Q: The target is a transglutaminase-like cysteine peptidase from Hyphomicrobiales, and the binder is a 67-residue minibinder.

Target: MQKLVALFAIALIAAGCSQSTTPGSSMTTVGYAFAPPAANTFCARQPGLCSTAGKTAVMALTDERMNDLKQVNASVNRRISQRNDAVTASGSDNWRLPTTVGDCEDIAILKKSELRKRGWPASTLLLTVAHYRGAGHTVLTVRTDKGDLILDNLTGSVRNWKSTPYRYFARQSQFETGRWSRIGV

Starting binder: QDDADASNSPEYQRLYRRFLRRFQRWLRRNPELVAAGKSQFDLFFAFLYANPRFRSYNEDRDERLLA

Here is the predicted structure of the unmutated complex.
């Protein structure tokens, strides 16, 4: 009698695990990375926006929450003119909340700010740095129970991290404001 | 909650300042990269490529790494 209940409990645990991820849908971390210098300066000046504090490991990705991601990504990408030429980008390594013009870091920070206003926990919204086509690139990683999703200034699409062309390096450490985690490949 | 997490620890801040000094020294030794107009972020990646020991940070080993 009690042994059969234990077997059912084991099966429920396995089913719960299969609901949280597909293989490779979530990033793995392989220790810490030193924060990029501009990110460290940003965190000192804007500790609220830098925060990855909280207890929520992943957000439940309902249709409403997916609409949050799609709307914020598309809206911010439309509103903020990119300083996308190499000349203007070379002198603008300041990570900040933009108003009308910004680079990929500034756009990712604004998306984090807007999702926070929509009730997303800070712990699920992780600034992320990668290498792309010979240059550094910054995106927002959003941790969900359907995998790690990327909000990106280069596309209106909200993609799983594995479906992006980037070679990821590091992201903000979940739960540990100011720390950065090395992303495994 | 408050930002009294590990990122603000005196130990982490000491190690991070040593890391920054090594990065800044490397930039001074590579003025042609700076003059080429690379962003600080691209220079950061160039630094990590040239100095693979800084690509990861492990608290158990970092005293030795940054000594």

What is the site like?

A: It combines a largely hydrophobic target stretch from Y32 to P37, strands carrying V129, H131, G136, F169 and R182, and a polar loop from E176 to R179. All structures and outcomes here are computed, not measured.

Q: Binder F23, in helix 1, rests on target P37. Is the F23->L candidate predicted to bind tighter or looser than the start?

A: Neither; it roughly matches. Leucine only grazes P37, suggesting that the full ring contact is dispensable. The start remains the incumbent, the best design so far.

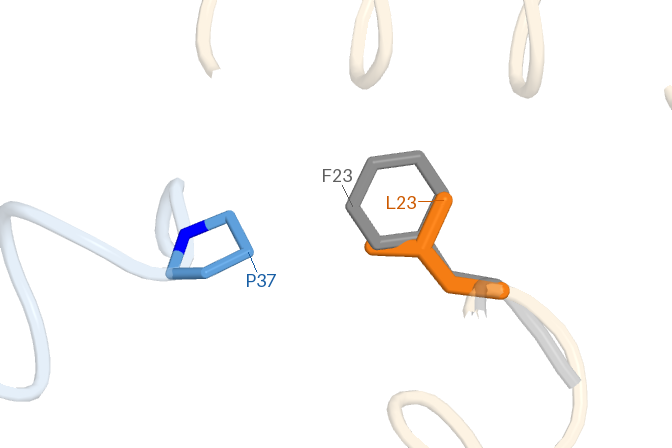
F23->L beside target P37, with the old side chain gray, the new one orange and target residues blue. Here and below, any dashes link polar atoms that lie close in one sampled model; the text follows the consensus of the predictions, so the two can differ.

Q: Binder D3 has no steady contact, while R55 hydrogen-bonds through its backbone to target R182. Is the predicted effect of D3->N with R55->E positive, negative or null?

A: Null. N3 brushes the target, and E55 keeps the backbone bond while adding a salt bridge to R182 and contact with target F169, to no evident benefit.

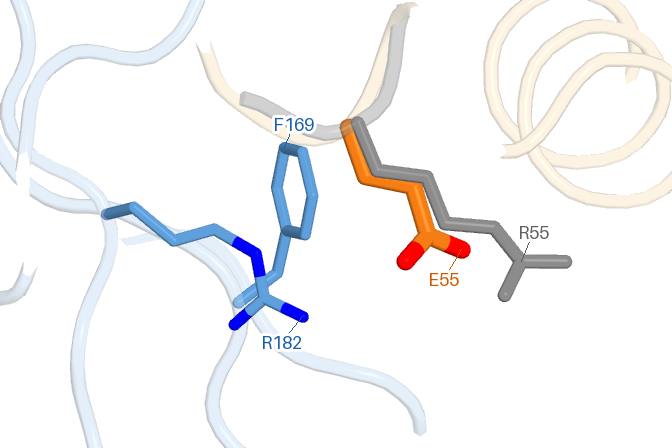
R55->E with target F169 and R182.

Q: Binder Y16, in helix 1, lies against target F34, A35 and N40, hydrogen-bonding to A35's backbone. In what direction, if any, would Y16->W move modelled binding?

A: Downward. Tryptophan keeps those contacts and adds target P37, while binder E59 loses its salt bridge to target R179. The larger ring may fit less comfortably.

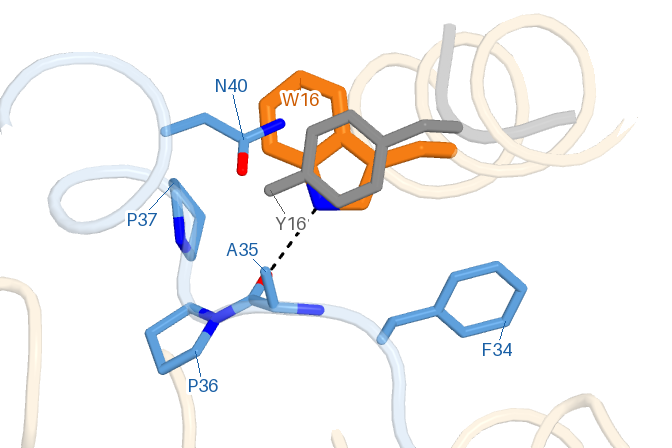
Y16->W with target F34, A35, P37 and N40.

Q: Returning to binder R55 and its backbone bond, is R55->F expected to bind tighter or looser?

A: Neither. The bond survives, as backbone bonds can with different side chains, and phenylalanine meets target F169. Binder E59's salt bridge disappears here too, so that loss alone probably doesn't explain the tryptophan result.

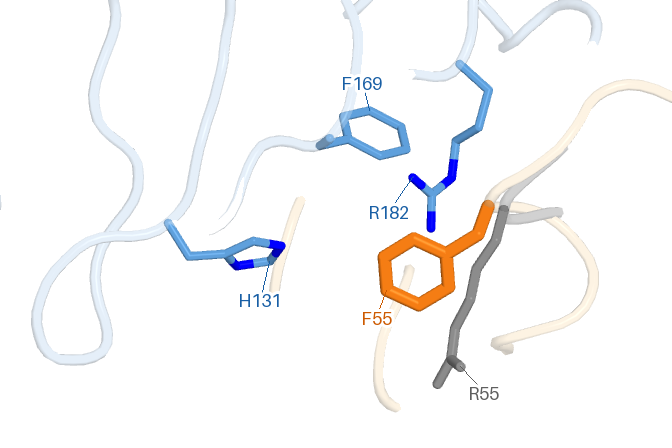
R55->F with target H131, F169 and R182.

Q: Binder D42, in helix 3, touches target A135 and hydrogen-bonds to G136's backbone; binder S56 skims target Y32 and R182. What is the predicted effect of D42->Q with S56->L?

A: Negative. L56 contacts target G31 and R182, but Q42 loses the hydrogen bond, and binder E59 its salt bridge. The missing G136 bond is a plausible cause, though neither substitution is isolated.

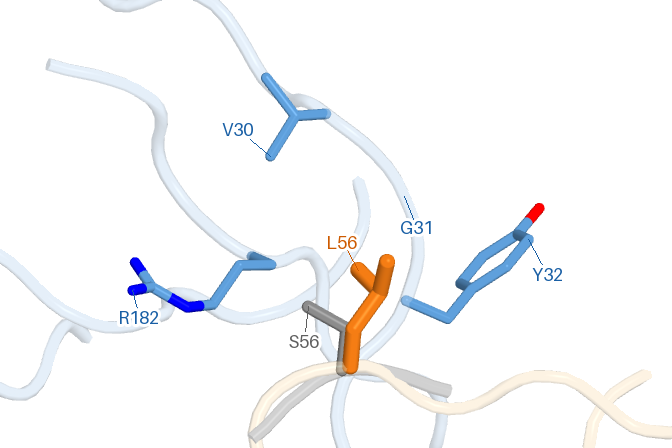
S56->L with target G31, Y32 and R182.

Q: Binder loop residue S7 hydrogen-bonds to target T177's backbone and touches G178 and R179. Binder F41, in helix 3, contacts target P36, V129, G136 and H137. Which way would S7->G with F41->L move predicted binding?

A: Sharply upward, making this the incumbent. G7's backbone bonds to target E176, and L41 retains V129, G136 and H137 while releasing P36. Binder F19 and F54 gain contact with target P37 and F34, respectively. A flexible loop or a smaller hydrophobic side chain may let the binder settle better, but the credit can't be divided.

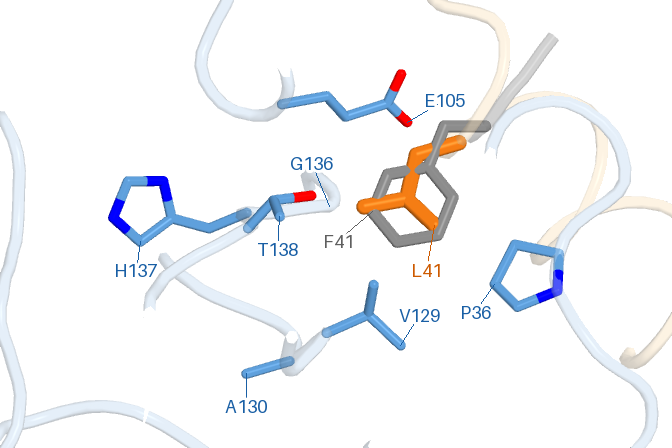
F41->L with target P36, V129, G136 and H137.

Q: Binder D3 now grazes target Y32 and E176, and L15 in helix 1 leans on target F34. Is D3->T with L15->P modelled as tighter or looser than the incumbent?

A: Neither. The pose shifts, T3 skims target F175 and T177, and P15 hardly reaches F34. Proline usually strains helices; a new backbone bond between binder G7 and target T177 may compensate.

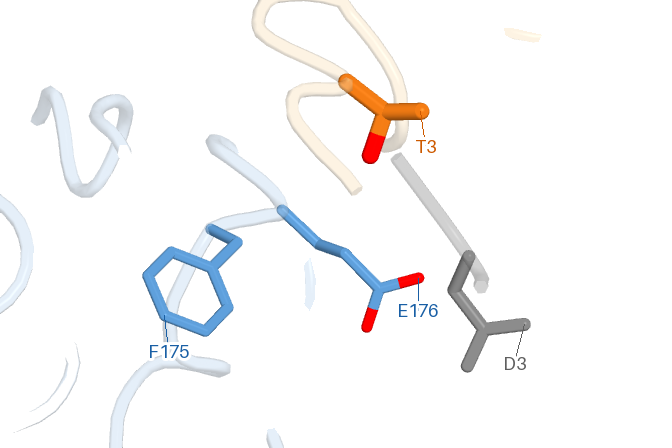
D3->T near target F175 and E176, with the old binder laid onto the new pose.

Q: Binder A4 brushes target F175 and E176, and G7 has its bond to E176. What is the computed effect of A4->D with G7->A?

A: Null. D4 has no stable partner, and A7 trades the bond for faint contacts with the same target loop. That bond therefore seems unnecessary.

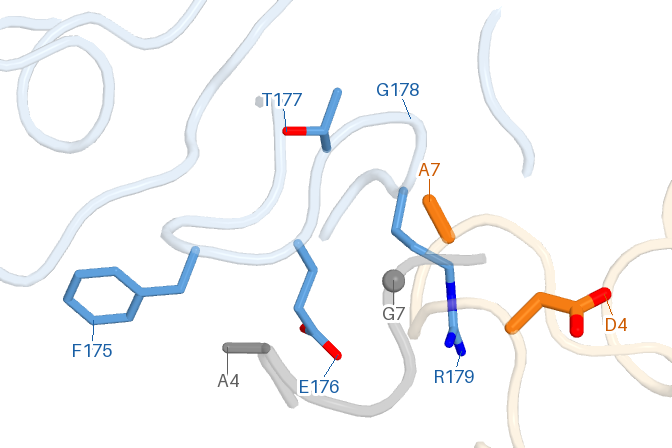
G7->A and A4->D beside target F175 through R179.

Q: Binder Q40, in helix 3, sits against target L97. Where would Q40->D move predicted binding, together with D3->A at that lightly touching position?

A: Nowhere; it stays put. A3 has no steady contact, and D40 just reaches target A38. Both positions look peripheral.

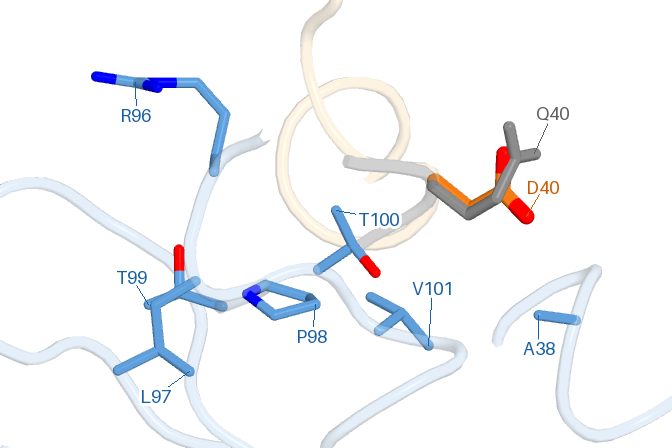
Q40->D with target A38 and L97.

Q: In the binder loop before helix 3, G37 grazes target W95 and S39 has no lasting contact. Is G37->L with S39->T predicted tighter or looser?

A: Far looser, and the binder can't be placed reliably, so there are no contacts to interpret. The turn may need glycine's backbone freedom, though threonine could also contribute.

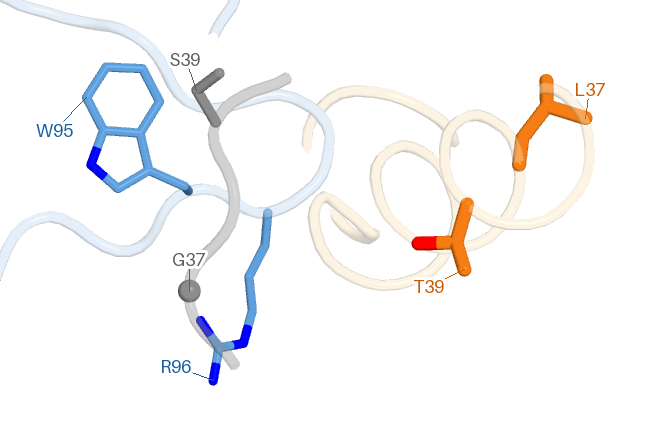
S39->T and G37->L near target W95 and R96, with the variant laid onto the earlier pose.

Q: Binder L27, in helix 1, has no steady target contact, while E59, in helix 4, pairs with target R179. What effect is expected from L27->I with E59->I?

A: Essentially none. I27 stays out of the interface, and I59 gives up the salt bridge. It may matter little, or new contacts from binder A6 and G7 to the target's polar loop may offset it.

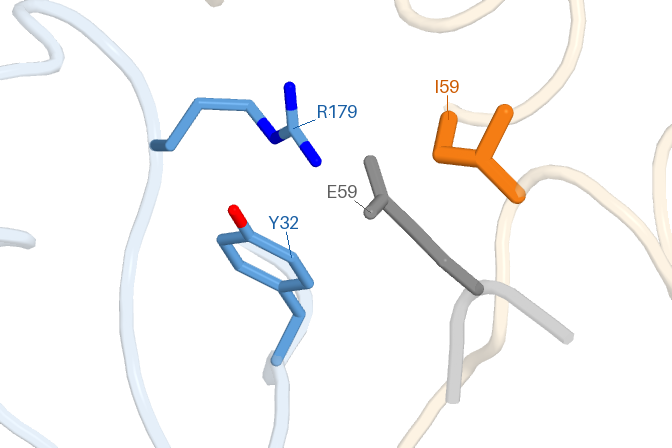
E59->I with target Y32 and R179.

Q: Binder D62, in helix 4, has no regular partner on the target. In what direction, if any, would D62->L move computed binding?

A: Upward, and this becomes the incumbent. L62 and binder L65 now meet target F34, although binder L15 leaves that ring and F19 leaves target P37. Replacing a carboxylate with leucine probably gives F34 a better hydrophobic cover.

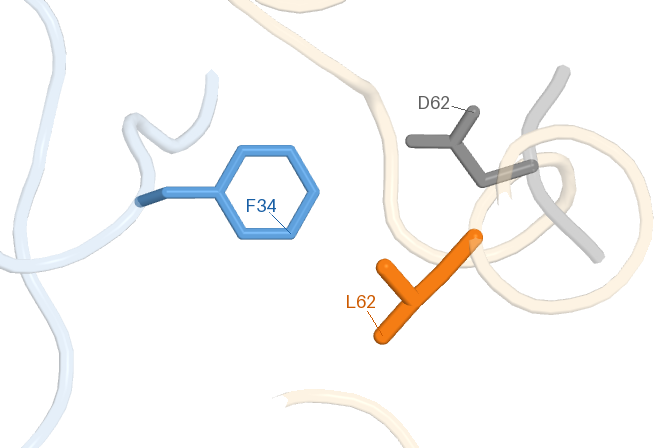
D62->L with target F34.

Q: Binder Y12, in helix 1, lies against target R179, and Q40 now skims target A38 and D93. Is Y12->D with Q40->H predicted tighter or looser?

A: Looser. The pose shifts, with D12 on target Y32 and H40 on target P37 and A38. Binder Y57 loses its hydrogen bond to R179 and its contact with target A33. Removing the ring beside R179 may be responsible, but histidine can't be excluded.

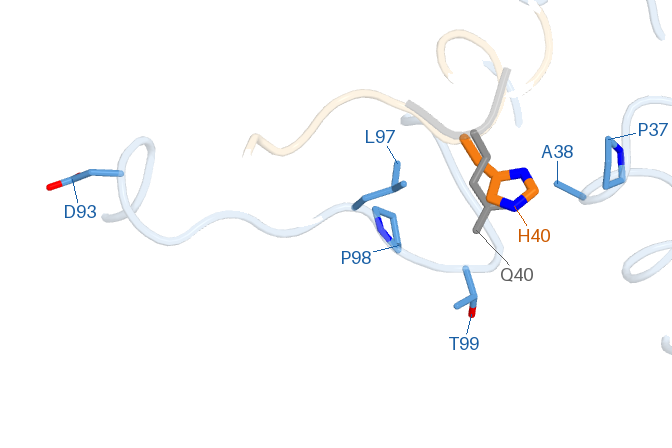
Q40->H with target P37, A38 and D93.

Q: Binder F45, in helix 3, spans target V129, A130, H131, G136 and F169. Is the modelled effect of F45->L positive, negative or null?

A: Null. Leucine keeps H131 and F169, which may be the contacts that matter.

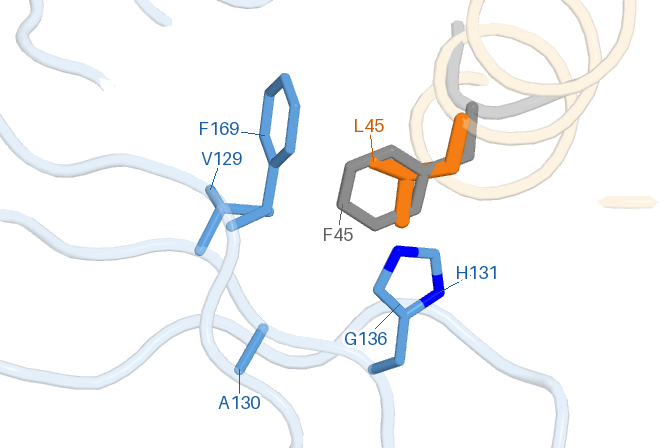
F45->L with target V129, H131 and F169.

Q: Binder R55 now only brushes target A33, F169 and R182. Which way would R55->K move predicted binding?

A: It stays put. Lysine keeps the charge and similarly faint contacts, consistent with a tolerant position.

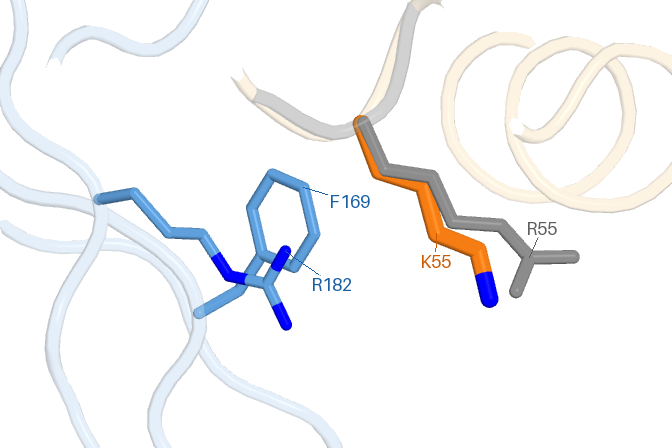
R55->K with target F169 and R182.

Q: Binder L48, in helix 3, rests on target F169. Is L48->M expected to be tighter or looser?

A: Neither. Methionine keeps F169 and also reaches target F34, apparently filling the same hydrophobic role.

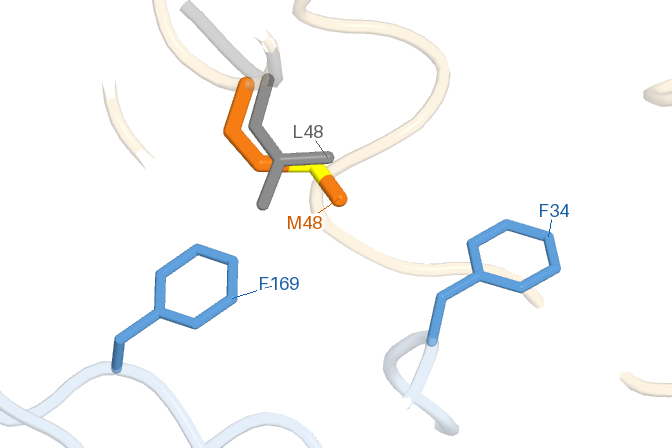
L48->M with target F34 and F169.

Q: And the predicted effect of F45->M, replacing that ring spread across the target's strands?

A: Null. Like leucine, methionine holds target H131 and F169, suggesting that aromaticity is optional here.

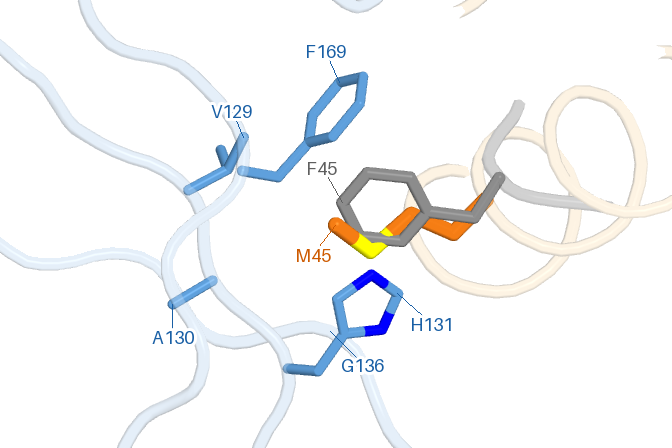
F45->M with target V129, H131 and F169.

Q: Binder F19, in helix 1, contacts target F34, and E59 still pairs with target R179. Where would F19->A with E59->V move modelled binding?

A: Steeply downward. A19 still touches F34 and V59 meets target Y32, but binder L65 and L66 leave F34, and R179 loses both the salt bridge and binder Y57's hydrogen bond. Since isoleucine at 59 is tolerated, losing F19's bulk is the likelier cause, though it isn't tested alone.

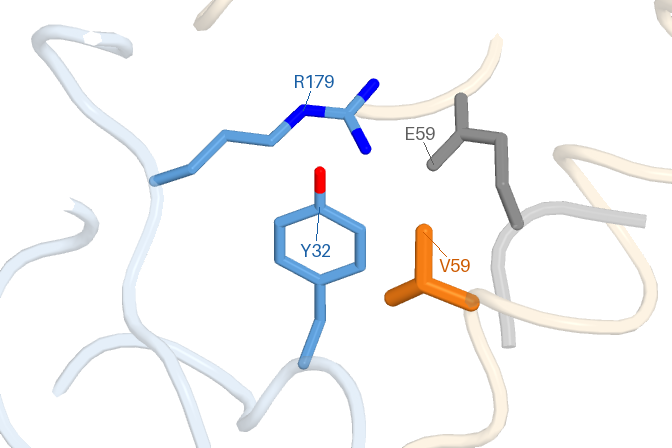
E59->V with target Y32 and R179.

Q: Which design comes out best overall?

A: The one carrying S7->G, F41->L and D62->L. It is predicted to bind far better than the start, with a confidently modelled interface.

Final binder: QDDADAGNSPEYQRLYRRFLRRFQRWLRRNPELVAAGKSQLDLFFAFLYANPRFRSYNEDRLERLLA

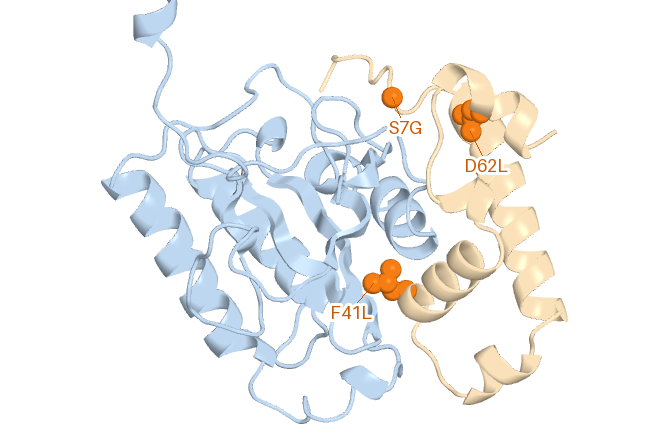
The final complex, with the target pale blue, the binder pale orange and side chains that differ from the start as orange spheres.

Q: What does this target want from a binder?

A: The predictions favor a hydrophobic enclosure for target F34, built from binder Y16, F19, F44, F54, Y57, L62, L65 and L66. Leucine at 62 has the clearest individual support. Against the target's strands, they favor nonpolar side chains at binder 41, 45 and 48: leucine at 41, though it arrives together with G7, phenylalanine, leucine or methionine at 45, and leucine or methionine at 48.

Around that core, the favored design keeps binder D42 bonded to target G136, binder Y16 to target A35, and binder Y57 to target Y32 and R179, with binder Y12 alongside R179. Binder positions 3 and 55 accept varied chemistry.

The predictions disfavor tryptophan at 16. They also caution against shrinking F19 or replacing G37, D42 or Y12, although each of those warnings rests on a pair of substitutions.